A glutamate projects from a loop of the target, a DUF2190 family protein from Selenomonas ruminantium, and forms an acidic patch with an aspartate on a nearby strand. An 85-residue minibinder lies across this site, mainly using its third and fourth helices. All structures and binding outcomes here are computational estimates; none has been measured.

Target sequence: MAKATFVQKGDNIDYTAAADIGYMDVVALTDRIGVALENIANGATGTVTLTGVFDFPAATGSGKALTVGEKVYWDATNSVITPTATDNIFAGYAVAAKTAAGTTARVRIG

Starting binder: SLRAALRRALDGNPPNVSAHAAEIRRAARGLSREERVAELMEFIAENRDELRARLREMLGTDNDGDVTEAYGRVLQALFRVVRAD

Backbone model:
Amino acid sequence: MAKATFVQKGDNIDYTAAADIGYMDVVALTDRIGVALENIANGATGTVTLTGVFDFPAATGSGKALTVGEKVYWDATNSVITPTATDNIFAGYAVAAKTAAGTTARVRIG
Amino acid sequence: SLRAALRRALDGNPPNVSAHAAEIRRAARGLSREERVAELMEFIAENRDELRARLREMLGTDNDGDVTEAYGRVLQALFRVVRAD
């Protein structure tokens, strides 16, 4: 019978960059995001966190208000957090309310 | 200097950012936010391999995953103390 084997806690991973990544940049993964904890040069390996609460730039306008606990997504095209799922990458959950005009979303990633 | 304070915090056995927080904050206080980030990024780039090797030794592990977890925690502690966010 197959059983899981513990490897690591999973808060932080090694990530090999395909382009220069700056400290605190959003790192788009297949179905989620991480945040870079250091500068990572193209082709280098650096540390990305998969957990934590961060403030991100956020989409504004009609339909863009957030409530606590609401699922949110990363819009890589506009580099903002949005409640809109379509064509965006799952990011996490809002941990504070944001008005429609608010430019910052507080999100627990993962 | 900020670099000297950072070096002392990481040279300990074990490395201890908290024990050196007052010294680090004092050294950082004379720098702008941009200067603090630049100094910290340069320090990290210069010391990443050494710090990871020391963490491996101190943890007594051959597990790269455990080293990565601990290294990430050290980075987060440094940024918090330096207020380089």

Each step mutates the current lead, the best binder so far, beginning with this one.

## Step 1: R48W+L75I+A84Q

The binder's Arg48, on helix 3, forms salt bridges with the target's acidic pair, Asp14 and Glu38, and hydrogen bonds with target Thr47 and the Thr45 backbone. Binder Leu75, on helix 4, rests against target Leu37 and Glu38, while Ala84, in the binder's tail, grazes target Tyr23.

Predicted binding is far weaker, and no reliable binding pose emerges. Losing the arginine's charge is a plausible cause, though the three mutations cannot be separated.

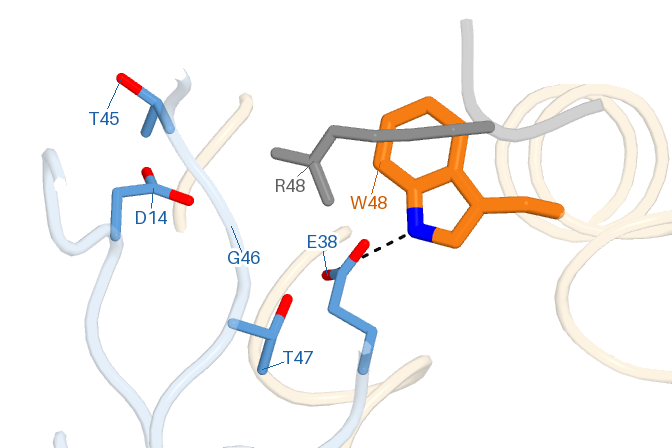
R48W beside target Asp14, Glu38 and Thr47, with the old side chain gray, the new one orange and target residues blue. Only one of the repeated predictions is pictured each time, with dashes for its possible hydrogen bonds; the description keeps to bonds found in a majority of the models.

## Step 2: R48T+T68N+E69S

Arg48 changes along with two residues of binder helix 4. Thr68 lies along the target strand from Asn12 to Asp14, hydrogen bonding to Asp14. Glu69 hydrogen bonds to target Gln8 and the backbone from Lys9 to Asn12.

The result is much weaker predicted binding, with no trustworthy placement. Polar anchors on both helices are probably disturbed.

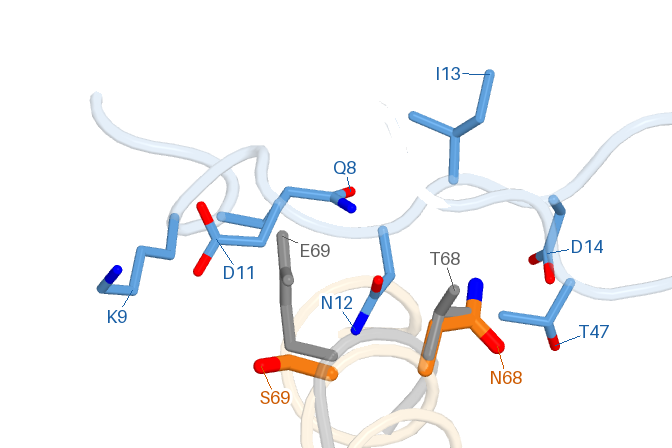
T68N and E69S, overlaid on the earlier pose, near target Gln8, Asn12 and Asp14.

## Step 3: R48M+R73T

Two binder arginines are replaced: Arg48 at the acidic patch, and Arg73 on helix 4, which only brushes target Asn12. Predicted binding weakens sharply, leaving the pose uncertain. Methionine is long and flexible like arginine, but cannot form salt bridges.

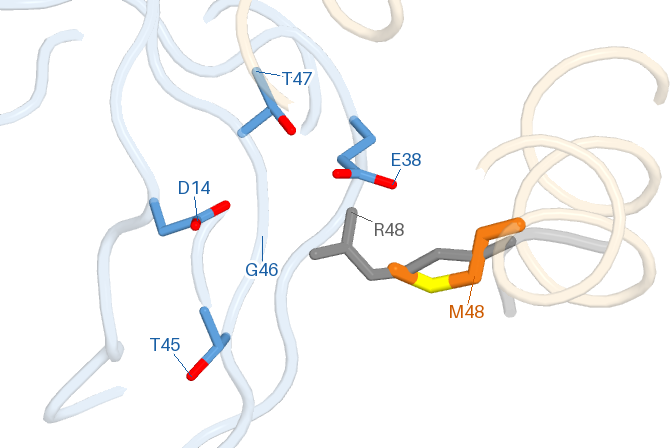
R48M facing target Asp14, Glu38 and Thr47.

## Step 4: M41F+Q76M

Binder Met41, on helix 3, nestles against target Tyr23, Glu38 and Asn39; binder Gln76, on helix 4, meets target Leu37. This pair gives far weaker predicted binding and no dependable complex. A rigid ring may fit poorly where methionine can bend, but either mutation could be responsible.

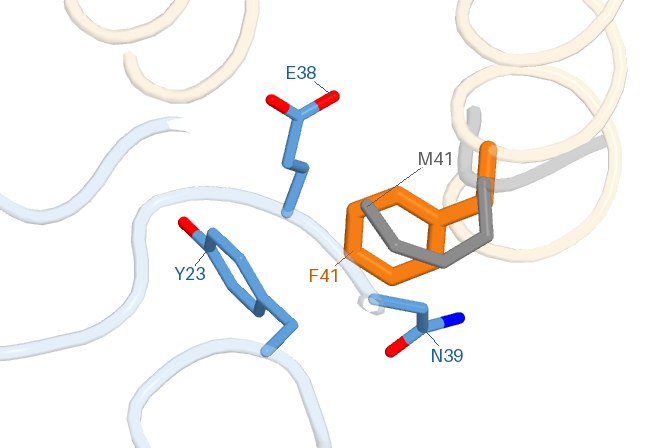
M41F among target Tyr23, Glu38 and Asn39.

## Step 5: R52F

Binder Arg52, one helical turn from Arg48, also forms a salt bridge with target Asp14. With phenylalanine there, predicted binding is much weaker and the binder cannot be placed reliably. This single mutation suggests that the acidic patch needs more positive charge than Arg48 supplies.

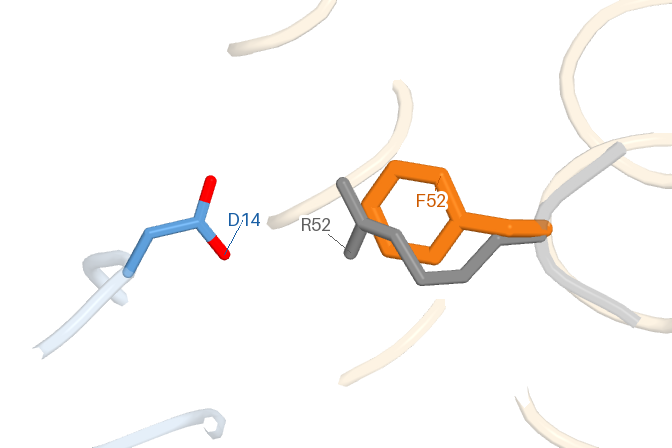
R52F next to target Asp14.

## Step 6: R48N

Only binder Arg48, which spans target Asp14 and Glu38, changes here. Predicted binding becomes far weaker, without a settled pose. Asparagine can hydrogen bond but is short and neutral, so reach and charge probably matter beyond polarity alone.

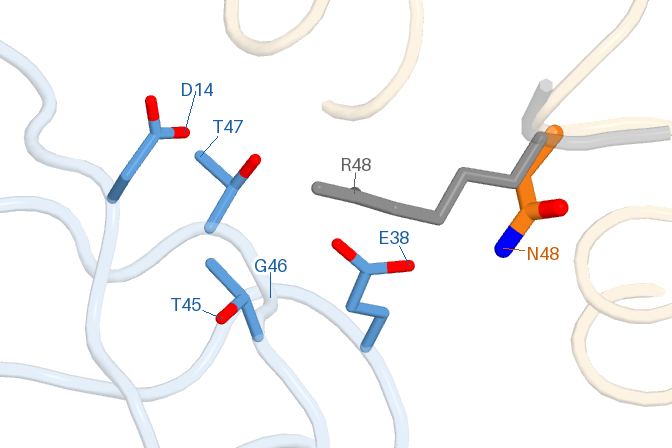
R48N with target Asp14, Glu38 and Thr47.

## Step 7: R52E+Y71E+Q76M

Binder Tyr71, on helix 4, hydrogen bonds to target Glu38 and leans on target Thr47. It changes alongside Arg52 and Gln76, the partners of target Asp14 and Leu37. Much weaker predicted binding follows, and the complex is poorly defined. The acidic patch likely repels the new carboxylates.

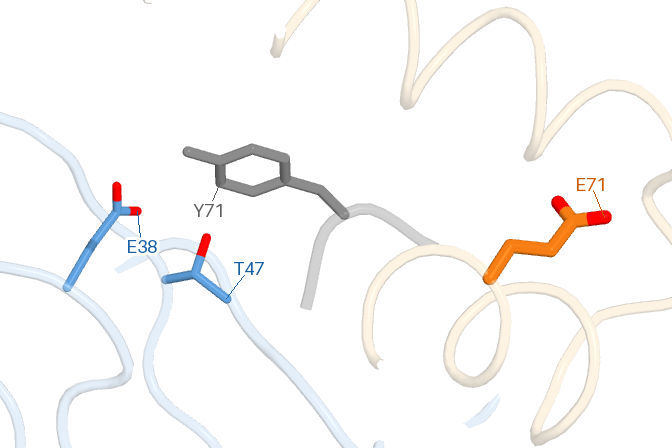
Y71E, overlaid on the earlier pose, by target Glu38 and Thr47.

## Step 8: A9L+D66E

Binder Ala9, on helix 1, makes no lasting target contact, and binder Asp66, on helix 4, skims target Phe6, Val7 and Gln8. Predicted binding is stronger, and this variant replaces the starting binder as the current lead.

Leu9 stays off the interface, Glu66 skims the same residues, and binder Tyr71 loses its packing against target Glu38. These contacts do not explain the gain. Glutamate generally suits helices better than aspartate, which may contribute.

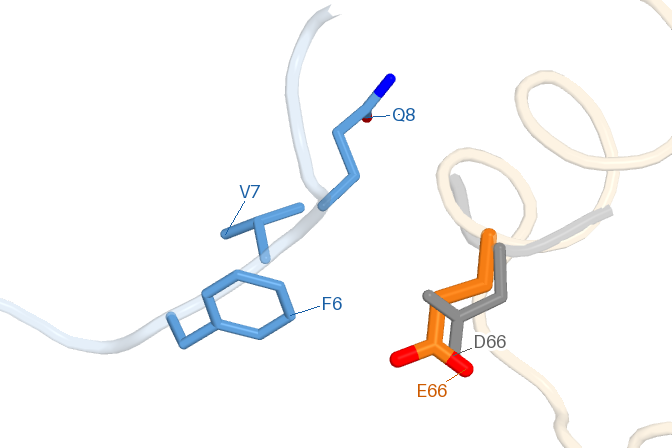
D66E near target Phe6, Val7 and Gln8.

## Step 9: N63M+L75R+F79Q

Asn63, in a binder loop, hydrogen bonds to the backbone of target Val7. On binder helix 4, Leu75 covers target Leu37 and Glu38, and Phe79 lies against target Tyr23. Predicted binding is far weaker than the current lead's, and no clear pose forms. Removing a hydrogen-bonding group while making a hydrophobic face polar may be costly in both places.

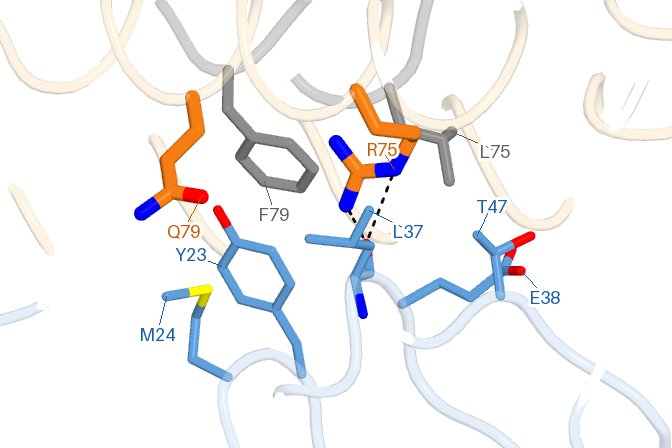
L75R and F79Q opposite target Tyr23, Leu37 and Glu38.

## Step 10: I44L+E69R

Binder Ile44, on helix 3, presses on target Glu38, while binder Glu69 sits against the target segment from Gln8 to Asn12. The mutations greatly weaken predicted binding and leave the arrangement unresolved. Although arginine might seem a better neighbor for target Asp11, its side chain cannot accept hydrogen bonds from backbone amides as glutamate can. I44L may also contribute.

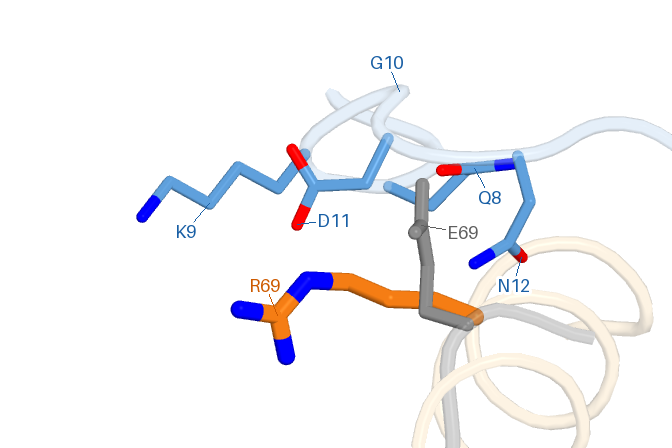
E69R at the target segment from Gln8 to Asn12.

## Step 11: P15L+I24L+M41T

The binder's Pro15, in a loop, and Ile24, on helix 2, have no persistent target contacts; its Met41 touches target Tyr23, Glu38 and Asn39. Together the mutations give stronger predicted binding, and all three enter the current lead.

Thr41 keeps target Tyr23 and Asn39 but gives up Glu38, and both new leucines remain outside the interface. Binder Val37 now meets target Tyr23, binder Tyr71 regains its packing with target Glu38, and binder Glu69 loses its packing with target Asn12. The smaller threonine may let the helices settle differently, though the leucines could act through the fold.

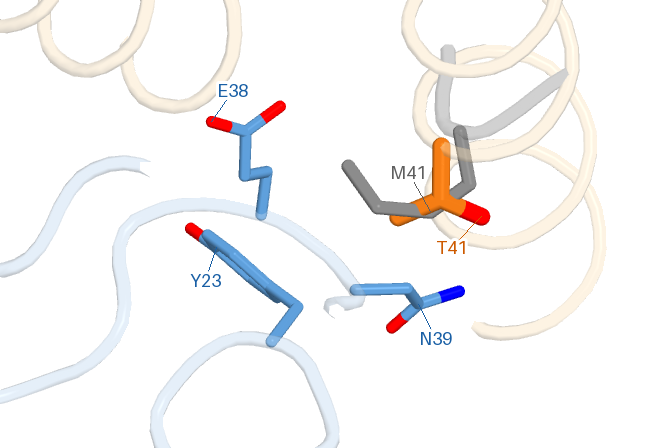
M41T beside target Tyr23, Glu38 and Asn39.

## Step 12: I44V+F79L

Two binder side chains shrink: Ile44, against target Glu38, and Phe79, against target Tyr23. Predicted binding is much weaker. Val44 scarcely reaches its partner, while Leu79 still contacts the tyrosine. Looser packing at position 44, loss of the aromatic ring at 79, or both could account for this.

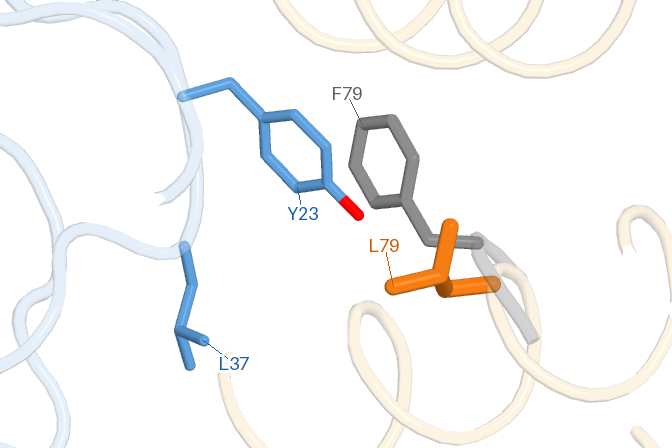
F79L near target Tyr23 and Leu37.

## Step 13: R83Q

Binder Arg83, at the end of helix 4, makes only glancing contact with target Tyr23. Glutamine strengthens predicted binding and is carried into the current lead. Its contact is just as marginal, so the gain belongs to this mutation but has no evident explanation at the interface.

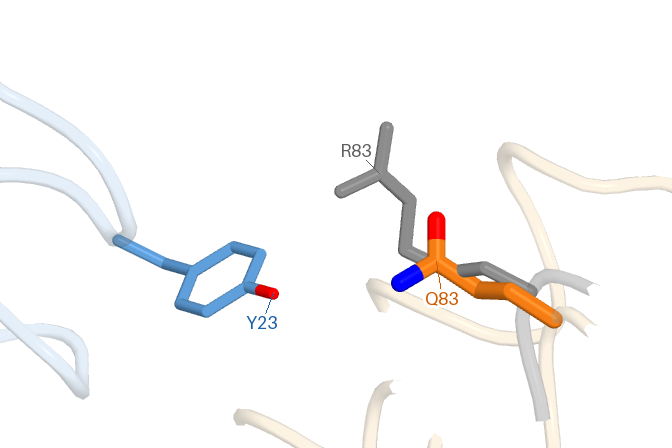
R83Q next to target Tyr23.

## Step 14: Q76F

Binder Gln76, resting on target Leu37, becomes aromatic. Predicted binding turns far weaker, even though Phe76 keeps that contact and adds target Thr49 and Phe54. The contacts do not explain the loss; perhaps the bulky ring disturbs the seating of helix 4.

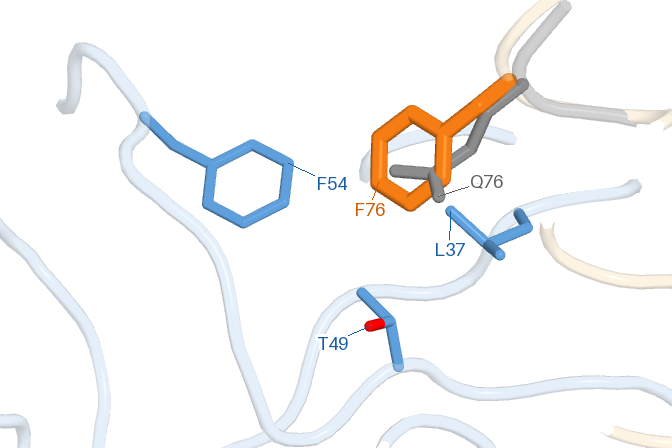
Q76F with target Leu37, Thr49 and Phe54.

## Step 15: E69S

Binder Glu69 hydrogen bonds to target Gln8 and the backbone from Lys9 to Asn12, despite the like charge of target Asp11 nearby. Serine yields much weaker predicted binding. It only grazes target Gln8, Lys9 and Asn12, and binder Thr68 also loses its packing on Asn12. The hydrogen bonds apparently outweigh any repulsion, and serine seems too short to maintain them.

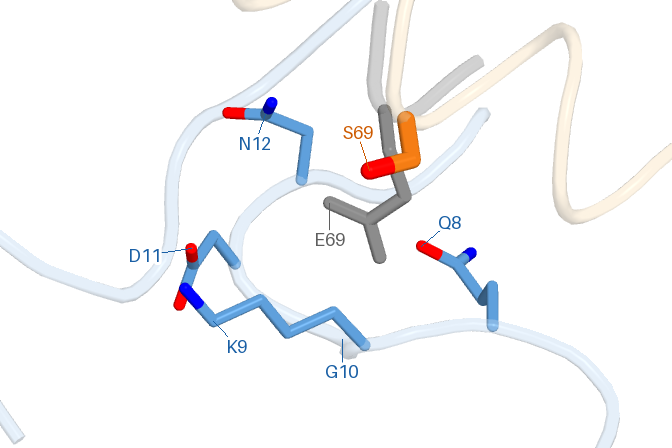
E69S alongside target residues Gln8 through Asn12.

## Step 16: R48F+E66Y+Q76E

In the current lead, Arg48 retains its polar network and also lies against target Gly46. Binder Glu66 brushes target Gln8, and binder Gln76 meets target Leu37. Replacing all three makes predicted binding far weaker, with no credible pose. That agrees with the other Arg48 replacements, although the accompanying mutations may add to the loss.

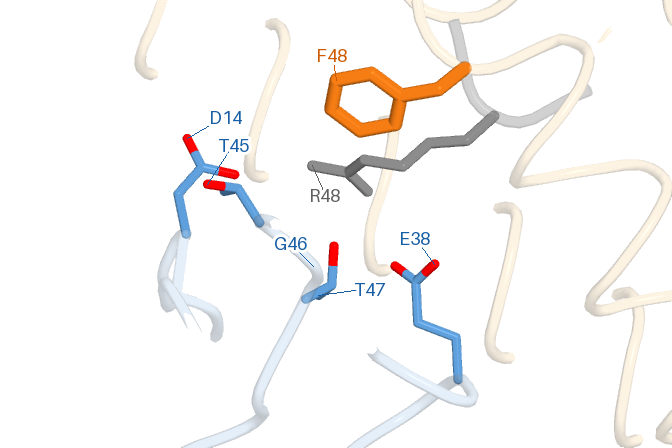
R48F facing target Asp14, Glu38 and Gly46.

## What the target favors

The best design comes from step 13. It carries A9L+P15L+I24L+M41T+D66E+R83Q, with a confidently modelled interface and far stronger predicted binding than the start.

Final binder: SLRAALRRLLDGNPLNVSAHAAELRRAARGLSREERVAELTEFIAENRDELRARLREMLGTDNDGEVTEAYGRVLQALFRVVQAD

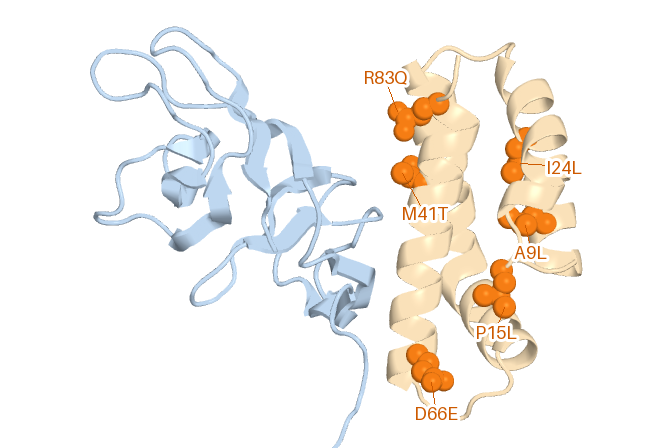
The final complex, with the target pale blue, the binder pale orange and side chains that differ from the start as orange spheres.

The predictions favor long, positive side chains at binder positions 48 and 52, facing the acidic patch of target Asp14 and Glu38, and glutamate at 69 to engage the target backbone from Lys9 to Asn12. Single mutations support each choice, as they support glutamine over phenylalanine at 76 and over arginine at 83.

Around these anchors, the favored binder keeps hydrogen bonds from Asn63, Thr68 and Tyr71. Its hydrophobic Ile44 and Leu75 cover the target's Leu37 and Glu38 region, and its Val37, small Thr41 and aromatic Phe79 gather around target Tyr23. These preferences are less certain, resting on modelled contacts and combined mutations.

The predictions argue against neutral or acidic replacements for the anchoring arginines, shortening binder Glu69, and adding bulk merely to touch more surface. They favor changes at the rim and away from the interface that leave the polar center intact.